# Shaping a nanobody against a PsiF family protein

The target is a PsiF family protein from Pseudomonadota: MLAMLASAPSNAATPQQEKMKTCNADATAQSLTGDMRKAFMRKCLKAKPATQQDKMKTCNADASAQTLKGDERKAYMSDCLKKK

The starting nanobody, numbered sequentially along its chain, is: QVQLVESGGGSVQAGGSLRLSCAASGTTGLIKGMGWFRQAPGKEREGVAALIGEGADAYYADSVKGRFTVSLDNAKNTVYLQMNSLKPEDTALYYCAATLRVRGSSGGAELRMYWGQGTQVTVSA

In silico complex, binder last:
């Protein structure tokens, strides 16, 4: 029994719907349109979800490249790890 | 500050080849993507070819598939565009672009695009 049938007042986004939102946001942020956007979306939607270990590696590399330390790094890492 | 420096543009006859280079320096974050856009007179800027993501997957506009190849030298933060079998329709100002994940003004992560000044490619019949 899915929890969204029992208690939620509205539909919850499925994992595929969340993936679509993330891929679209990434395509837009990179100014992709037309054929390139279509190709990007096709690959992005097929991509396996990043593991938490993968996300940790990427977020740490980003923070280090920006020379973030202390509280600034903690805030950045918290936000980065929340994103797909 | 992030700087993108293009080189390799010029004039060639149809059927010829050119290789564009774009070196990124002053990066303040991990490069998420690098690639090439172009704008011909009177037309909107359009994407040409790019390498995106950790696997550096290549993406191409249909009009250049099979003729252009994008590649990256990670050690130099330099992206290349090999342009073969050039056509007059390829005439445009070619811009290098890079997308970085950076710390935004709110302190959180955001994607930001950076652009080079452009290098002219002219293909004569």
């Amino acid at each position: 029994m899915l929890a969204m049938l029992a208690s939620a007042p509205s539909n919850a986004a499925t994992p595929q719907q969340e993936k679509m939102k993330t891929c679209n946001a990434d395509a837009t942020a990179q100014s992709l349109t037309g054929d390139m956007r279509k190709a990007f979306m096709r690959k992005c939607l097929k991509a396996k979800p990043a593991t938490q270990q993968d996300k940790m590696k990427t977020c740490n590399a980003d923070a280090s490249a920006q020379t973030l330390k202390g509280d600034e790094r903690k805030a950045y890492m918290s936000d980065c790890l929340k994103k797909k | 500050q992030v700087q993108l420096v293009e080189s390799g543009g010029g004039s060639v006859q149809a059927g010829g080849s050119l290789r564009l280079s774009c070196a990124a320096s002053g990066t303040t974050g991990l490069i998420k993507g690098m690639g090439w856009f172009r704008q011909a007179p009177g037309k909107e800027r359009e994407g040409v070819a790019a390498l995106i993501g950790e696997g550096a997957d290549a993406y191409y506009a249909d009009s250049v598939k099979g003729r252009f190849t994008v590649s990256l030298d990670n050690a130099k933060n330099t992206v290349y565009l090999q342009m073969n079998s050039l056509k007059p329709e390829d005439t445009a100002l070619y811009y290098c672009a890079a997308t970085l994940r950076v710390r935004g003004s709110s302190g959180g992560a955001e994607l930001r695009m950076y652009w080079g000044q452009g290098t002219q490619v002219t293909v004569s019949a």

All structures and outcomes here are computed predictions, not measurements, and real binding may differ.

## CDR1, CDR2 and their target partners

Round 1 makes two swaps, G29N in CDR1 and D57W in CDR2. The glycine grazes target A65 and Q66, and the aspartate rests against target K43. With both swaps, the binder is predicted to bind more avidly, and this design becomes the baseline. N29 stays peripheral, while W57 lies against target K43, whose long hydrocarbon stem may suit an aromatic ring. Binder K32 also gains a salt bridge to target D62. Either swap could be responsible.

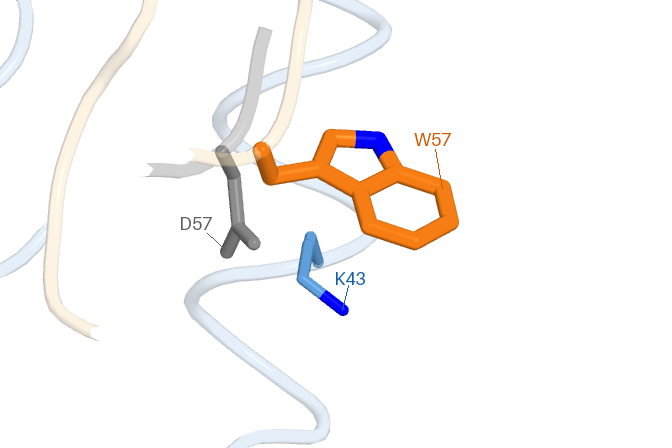
D57W beside target K43, with the old side chain gray, the new one orange and the target blue. These views use one predicted model apiece and draw its polar contacts as dashes; the text counts only contacts that most of the models share.

Round 2 pairs L30Q with G108Y in CDR3. The leucine sits against target D62, A65 and Q66, and the glycine brushes target Y76 and D79. In the modelled complex, the pair sharply reduces affinity and is dropped. No reliable pose emerges, so contacts cannot explain the loss.

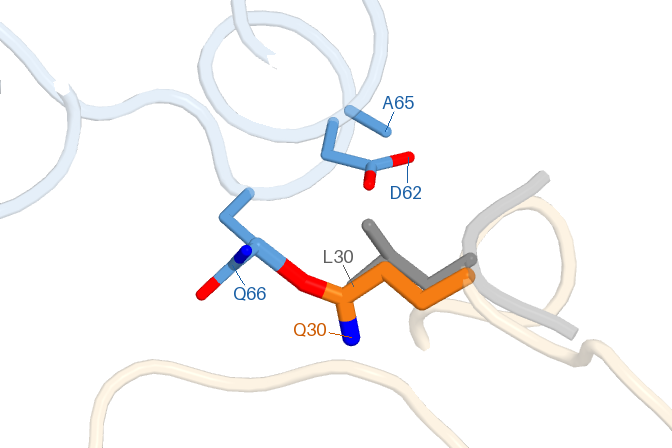
L30Q with target D62, A65 and Q66.

Round 3 tries N29K and Y59Q. The asparagine just reaches target D62 and A65, while the tyrosine covers target A39 and F40. Once these are introduced, predicted binding is neither tighter nor weaker, and the baseline stands. Binder Q59 keeps the tyrosine's partners, adds target M36 and hydrogen-bonds to the backbone of target F40, suggesting that a ring is optional here.

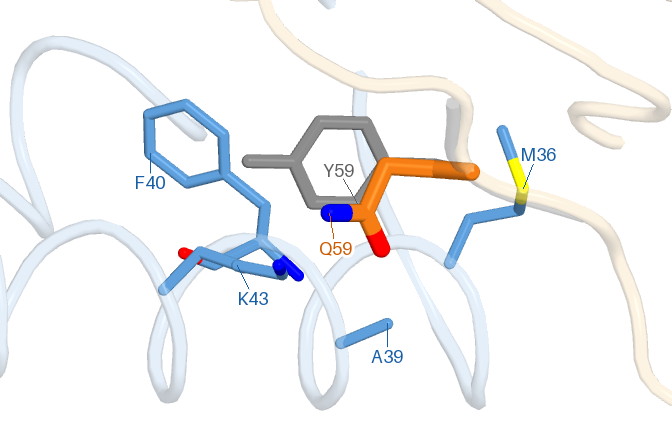
Y59Q with target M36, A39, F40 and K43.

Round 4 combines T27L and L30T. The threonine skims target A65, which the leucine contacts along with target D62 and Q66. Set against the baseline, the variant is a far weaker predicted binder and is discarded. Its placement is uncertain, though a short, polar threonine may be unable to cover the leucine's patch.

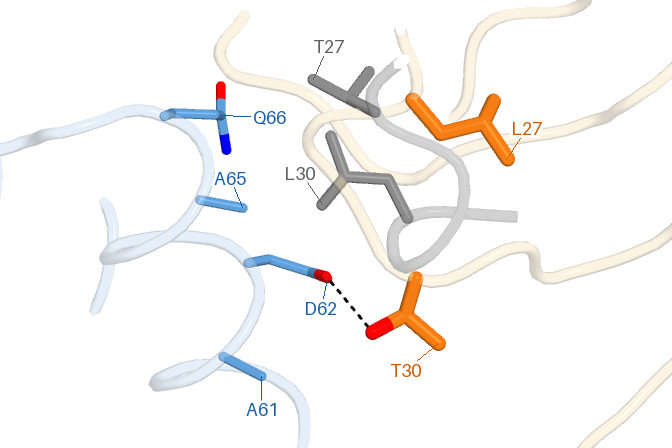
L30T and T27L with target A61, D62, A65 and Q66.

Round 5 introduces K32R and I52Y. The lysine pairs with target D62, and the isoleucine touches target Q30, L32 and F40. The swaps are expected to leave the binder about equally potent, and neither is kept. Arginine preserves the salt bridge. Tyrosine gives up target L32 but hydrogen-bonds to target D26, perhaps an even trade.

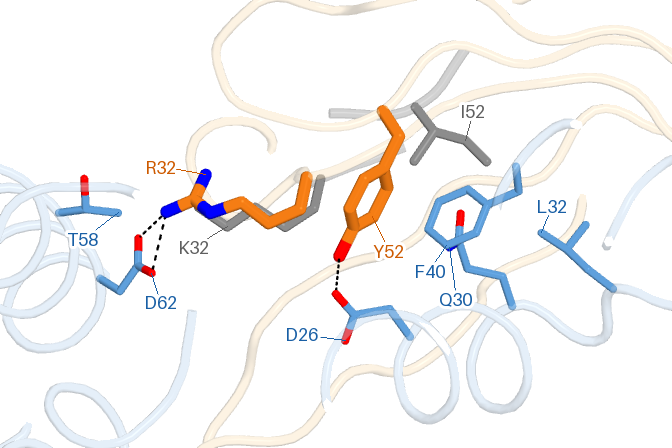
I52Y and K32R with target D26, Q30, L32, F40, T58 and D62.

Round 6 tests I52H and R101H, replacing the same isoleucine and a CDR3 arginine that forms a salt bridge with target D62. On assessment, the binder underperforms the baseline in prediction and is set aside. H52 hydrogen-bonds to target Q30, but H101 makes only glancing contacts. Histidine is shorter than arginine and mostly uncharged, and the lost salt bridge is a plausible cause.

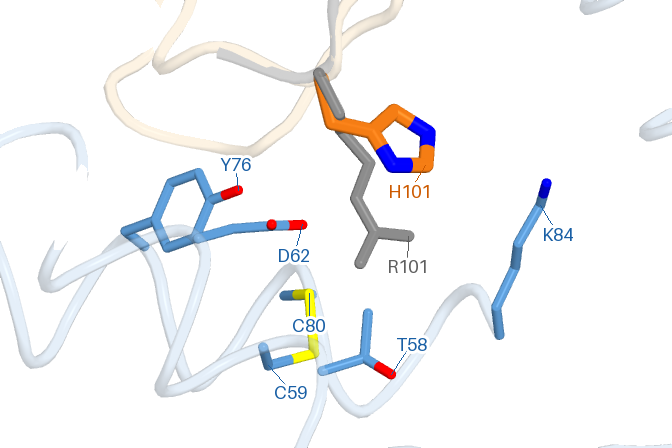
R101H amid target residues including D62, Y76 and K84.

Round 7 revisits I52Y, over target Q30, L32 and F40, adding G108A at the edge of target Y76 and D79. With these, the binder is expected to bind less avidly, so the baseline holds. Y52 again hydrogen-bonds to target D26 and A108 meets target D79, but binder K32 loses its salt bridge. Comparison with round 5 suggests that the alanine is costly, or that R32 was compensating for the tyrosine.

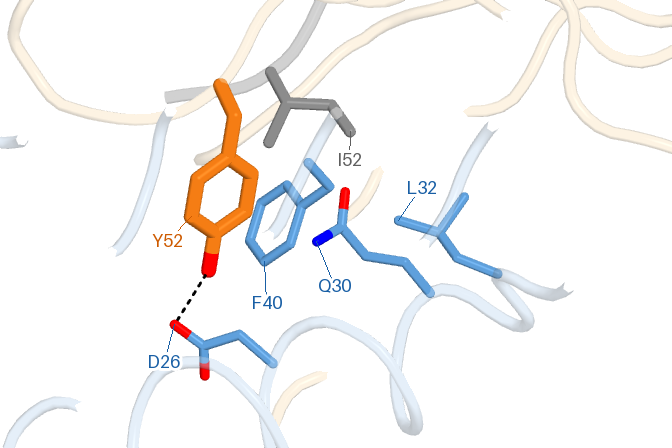
I52Y with target D26, Q30, L32 and F40.

Round 8 makes L30I and L111I. The first leucine lies on target D62, A65 and Q66, the second on target D26, A29 and Q30. For the complex, this change greatly lowers computed affinity and is rejected. There is no dependable pose to inspect. All three replacements of binder L30 accompany large losses, hinting that leucine's shape matters, although each comes with another swap.

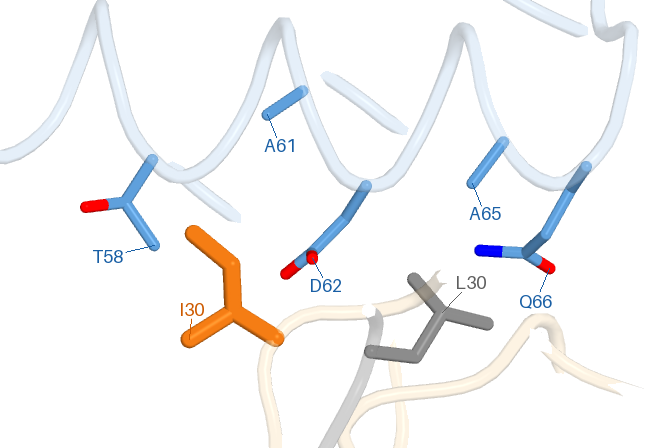
L30I with target T58, A61, D62, A65 and Q66.

## CDR3 and the target helix around Y76

Round 9 brings Y59V and A109P. The tyrosine rests on target A39 and F40. The alanine touches target Y76 and C80 and makes backbone hydrogen bonds to target D79 and K83. Once both swaps are in, the design becomes a tighter predicted binder and the new baseline. V59 contacts target M36, A39 and K43, and binder T99 gains a hydrogen bond to target Q30. P109 loses the backbone bonds but nestles against target Y76, D79, C80 and K83. Its ring may add packing and stiffen the loop, though the valine could share the credit.

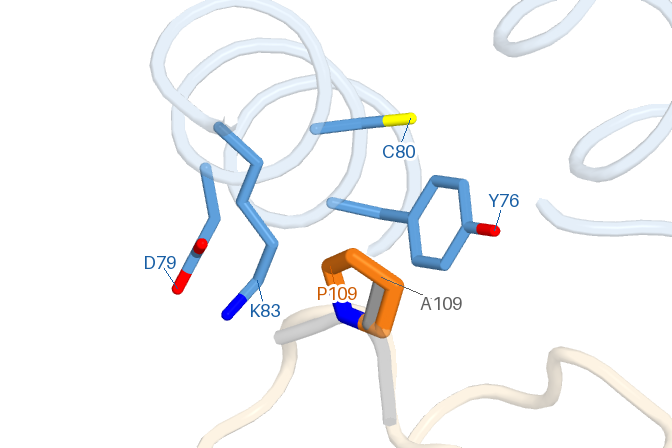
A109P with target Y76, D79, C80 and K83.

Round 10 tries A58G and G108T, where the old residues lightly touch target K43 and target Y76 and D79, respectively. Against the baseline, this variant is modelled as a weaker binder and is not kept. T108 presses on target D79, while binder P109 loses target K83. As with alanine and tyrosine earlier, a side chain at 108 may disturb the loop's fit.

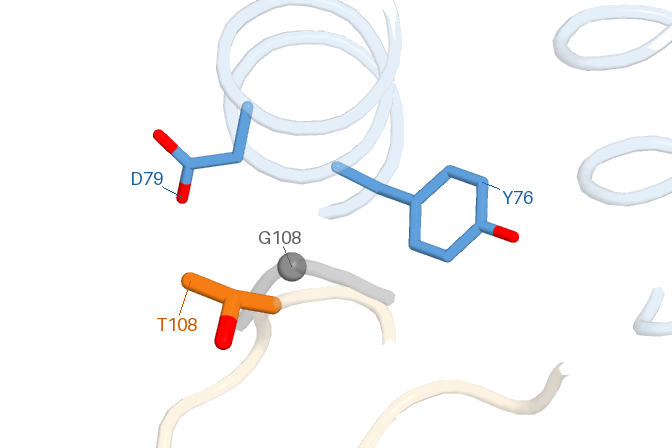
G108T with target Y76 and D79.

Round 11 combines G107Y and P109T. The glycine grazes target A75 and Y76, and the proline sits on target Y76, D79, C80 and K83. The swaps are predicted to render the binder much less potent and are dropped. Y107 contacts target A75, and T109 hydrogen-bonds to target D79 but leaves target C80 and K83. Binder R101 also loses its salt bridge, suggesting a wider disturbance of CDR3.

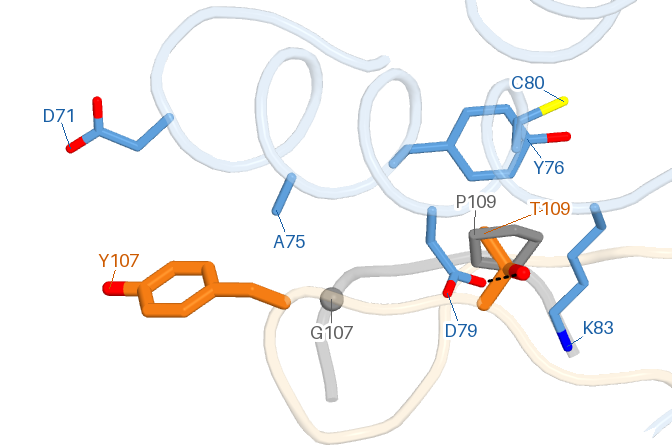
P109T and G107Y with target D71, A75, Y76, D79, C80 and K83.

Round 12 removes that proline with P109G and adds L111M, at the leucine touching target D26, A29 and Q30. When assessed, the binder falls far short of the baseline in predicted binding and is discarded. G109 makes backbone bonds to target D79 and K83 without the proline's packing, and M111 retains only target A29. Binder R101 again loses its salt bridge. The regained hydrogen bonds apparently cannot offset these losses.

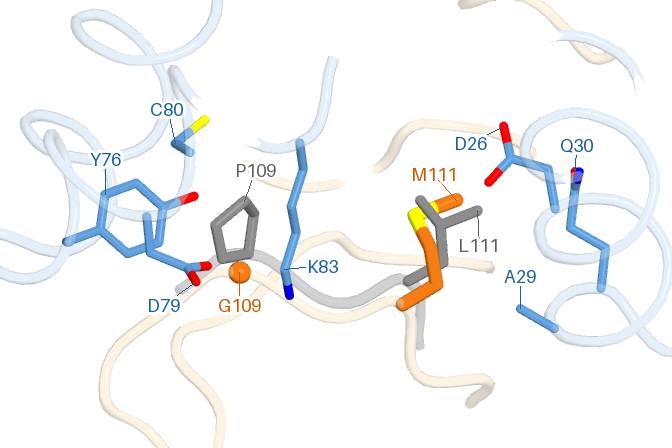
P109G and L111M with target D26, A29, Q30, Y76, D79, C80 and K83.

Round 13 makes S106Y and G107D. The serine just reaches target D79, and the glycine target A75 and Y76. With this pair, the binder is expected to bind far less avidly, and the baseline stays. The variant has no trustworthy pose, leaving the cause open.

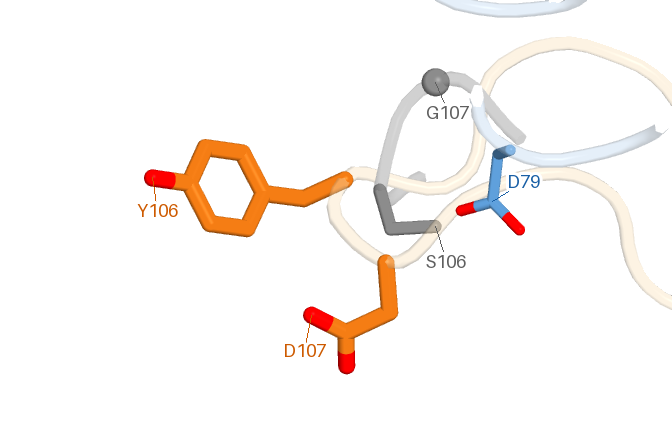
G107D and S106Y overlaid on the baseline's pose, with target D79.

Round 14 pairs V102I with G107H. The valine skims target Q66 and Y76, and the glycine target A75 and Y76. For the modelled complex, the change is strongly affinity-reducing and is rejected. Again the binder cannot be placed with confidence, so its contacts offer no explanation.

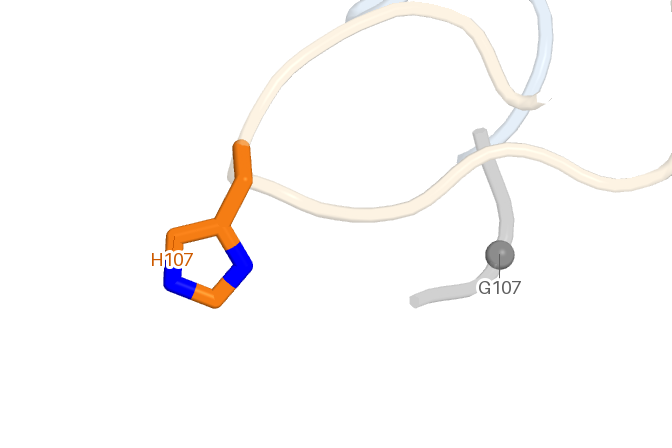
G107H overlaid on the baseline's pose, with no target residue near enough to draw.

Round 15 tests N29F, on the fringe of target D62 and A65, and G107V, beside target A75 and Y76. Once these are introduced, predicted binding becomes much weaker, and neither is retained. No clear pose results. Four chemically varied replacements of binder G107 now accompany large losses. None is tested alone, but the loop may need a backbone conformation that only glycine adopts easily.

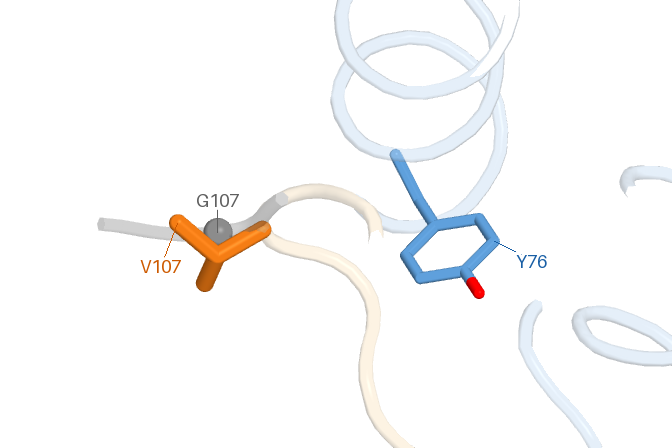
G107V overlaid on the baseline's pose, with target Y76.

## CDR2 and the target helix around F40

Round 16 introduces W57S and T99H. The tryptophan lies on target K43 and A47, and the threonine hydrogen-bonds to target Q30. Compared with the baseline, the variant is computed to be a far weaker binder and is set aside. H99 keeps the bond to target Q30, while S57 offers only a hydrogen bond to target K43. The missing aromatic surface may matter, as may the accompanying loss of binder R101's salt bridge.

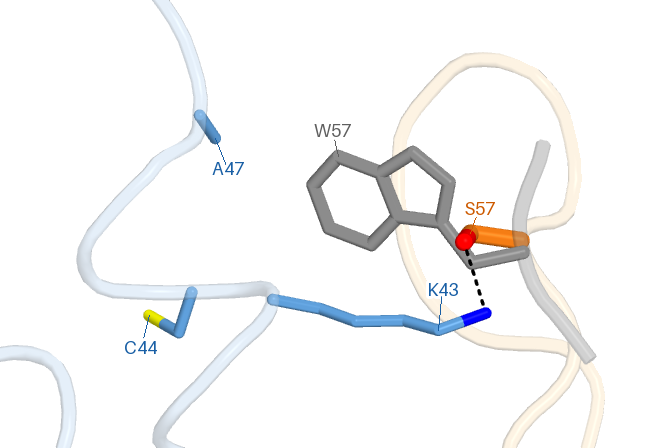
W57S with target K43, C44 and A47.

Round 17 makes A50M and G55E. The alanine scarcely reaches target M36, and the glycine has no lasting target partner. The swaps are predicted to render the binder more potent, and both are kept. M50 settles against target M36, and binder W57 and V59 both gain contact with target F40. E55 makes no consistent contact, so fuller hydrophobic packing is the likelier explanation, although the swaps are not separated.

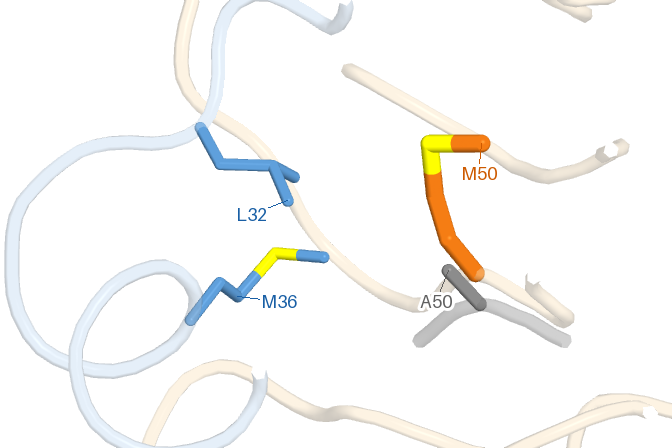
A50M with target L32 and M36.

## The interface as a whole

The best design carries G29N, A50M, G55E, D57W, Y59V and A109P. It has a confidently modelled interface and is predicted to bind far better than the starting nanobody.

Its sequence is: QVQLVESGGGSVQAGGSLRLSCAASGTTNLIKGMGWFRQAPGKEREGVAMLIGEEAWAVYADSVKGRFTVSLDNAKNTVYLQMNSLKPEDTALYYCAATLRVRGSSGGPELRMYWGQGTQVTVSA

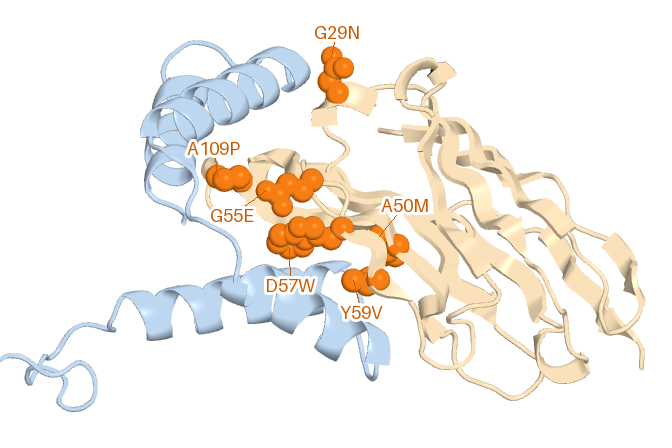
The final complex, with the target pale blue, the binder pale orange and the changed side chains as orange spheres.

The predictions favor a hydrophobic CDR2 surface over target M36, A39, F40 and the stem of K43. The binder supplies it with methionine at 50, isoleucine at 52, a large aromatic at 57 and valine at the more tolerant position 59. In CDR3, they favor proline at 109 against target Y76, D79 and C80, with binder T99, L111 and M113 gathered around target Q30 and binder R103 reaching target Q66 and Y76. Target D62 appears best served by leucine at binder position 30 and long, positively charged side chains at 32 and 101.

Because the swaps come in pairs, these preferences remain inferences. The predictions argue against replacing binder L30, adding side chains at G107 or G108, breaking the R101 salt bridge, or trading the broad packing of W57 and P109 for hydrogen bonds from small residues.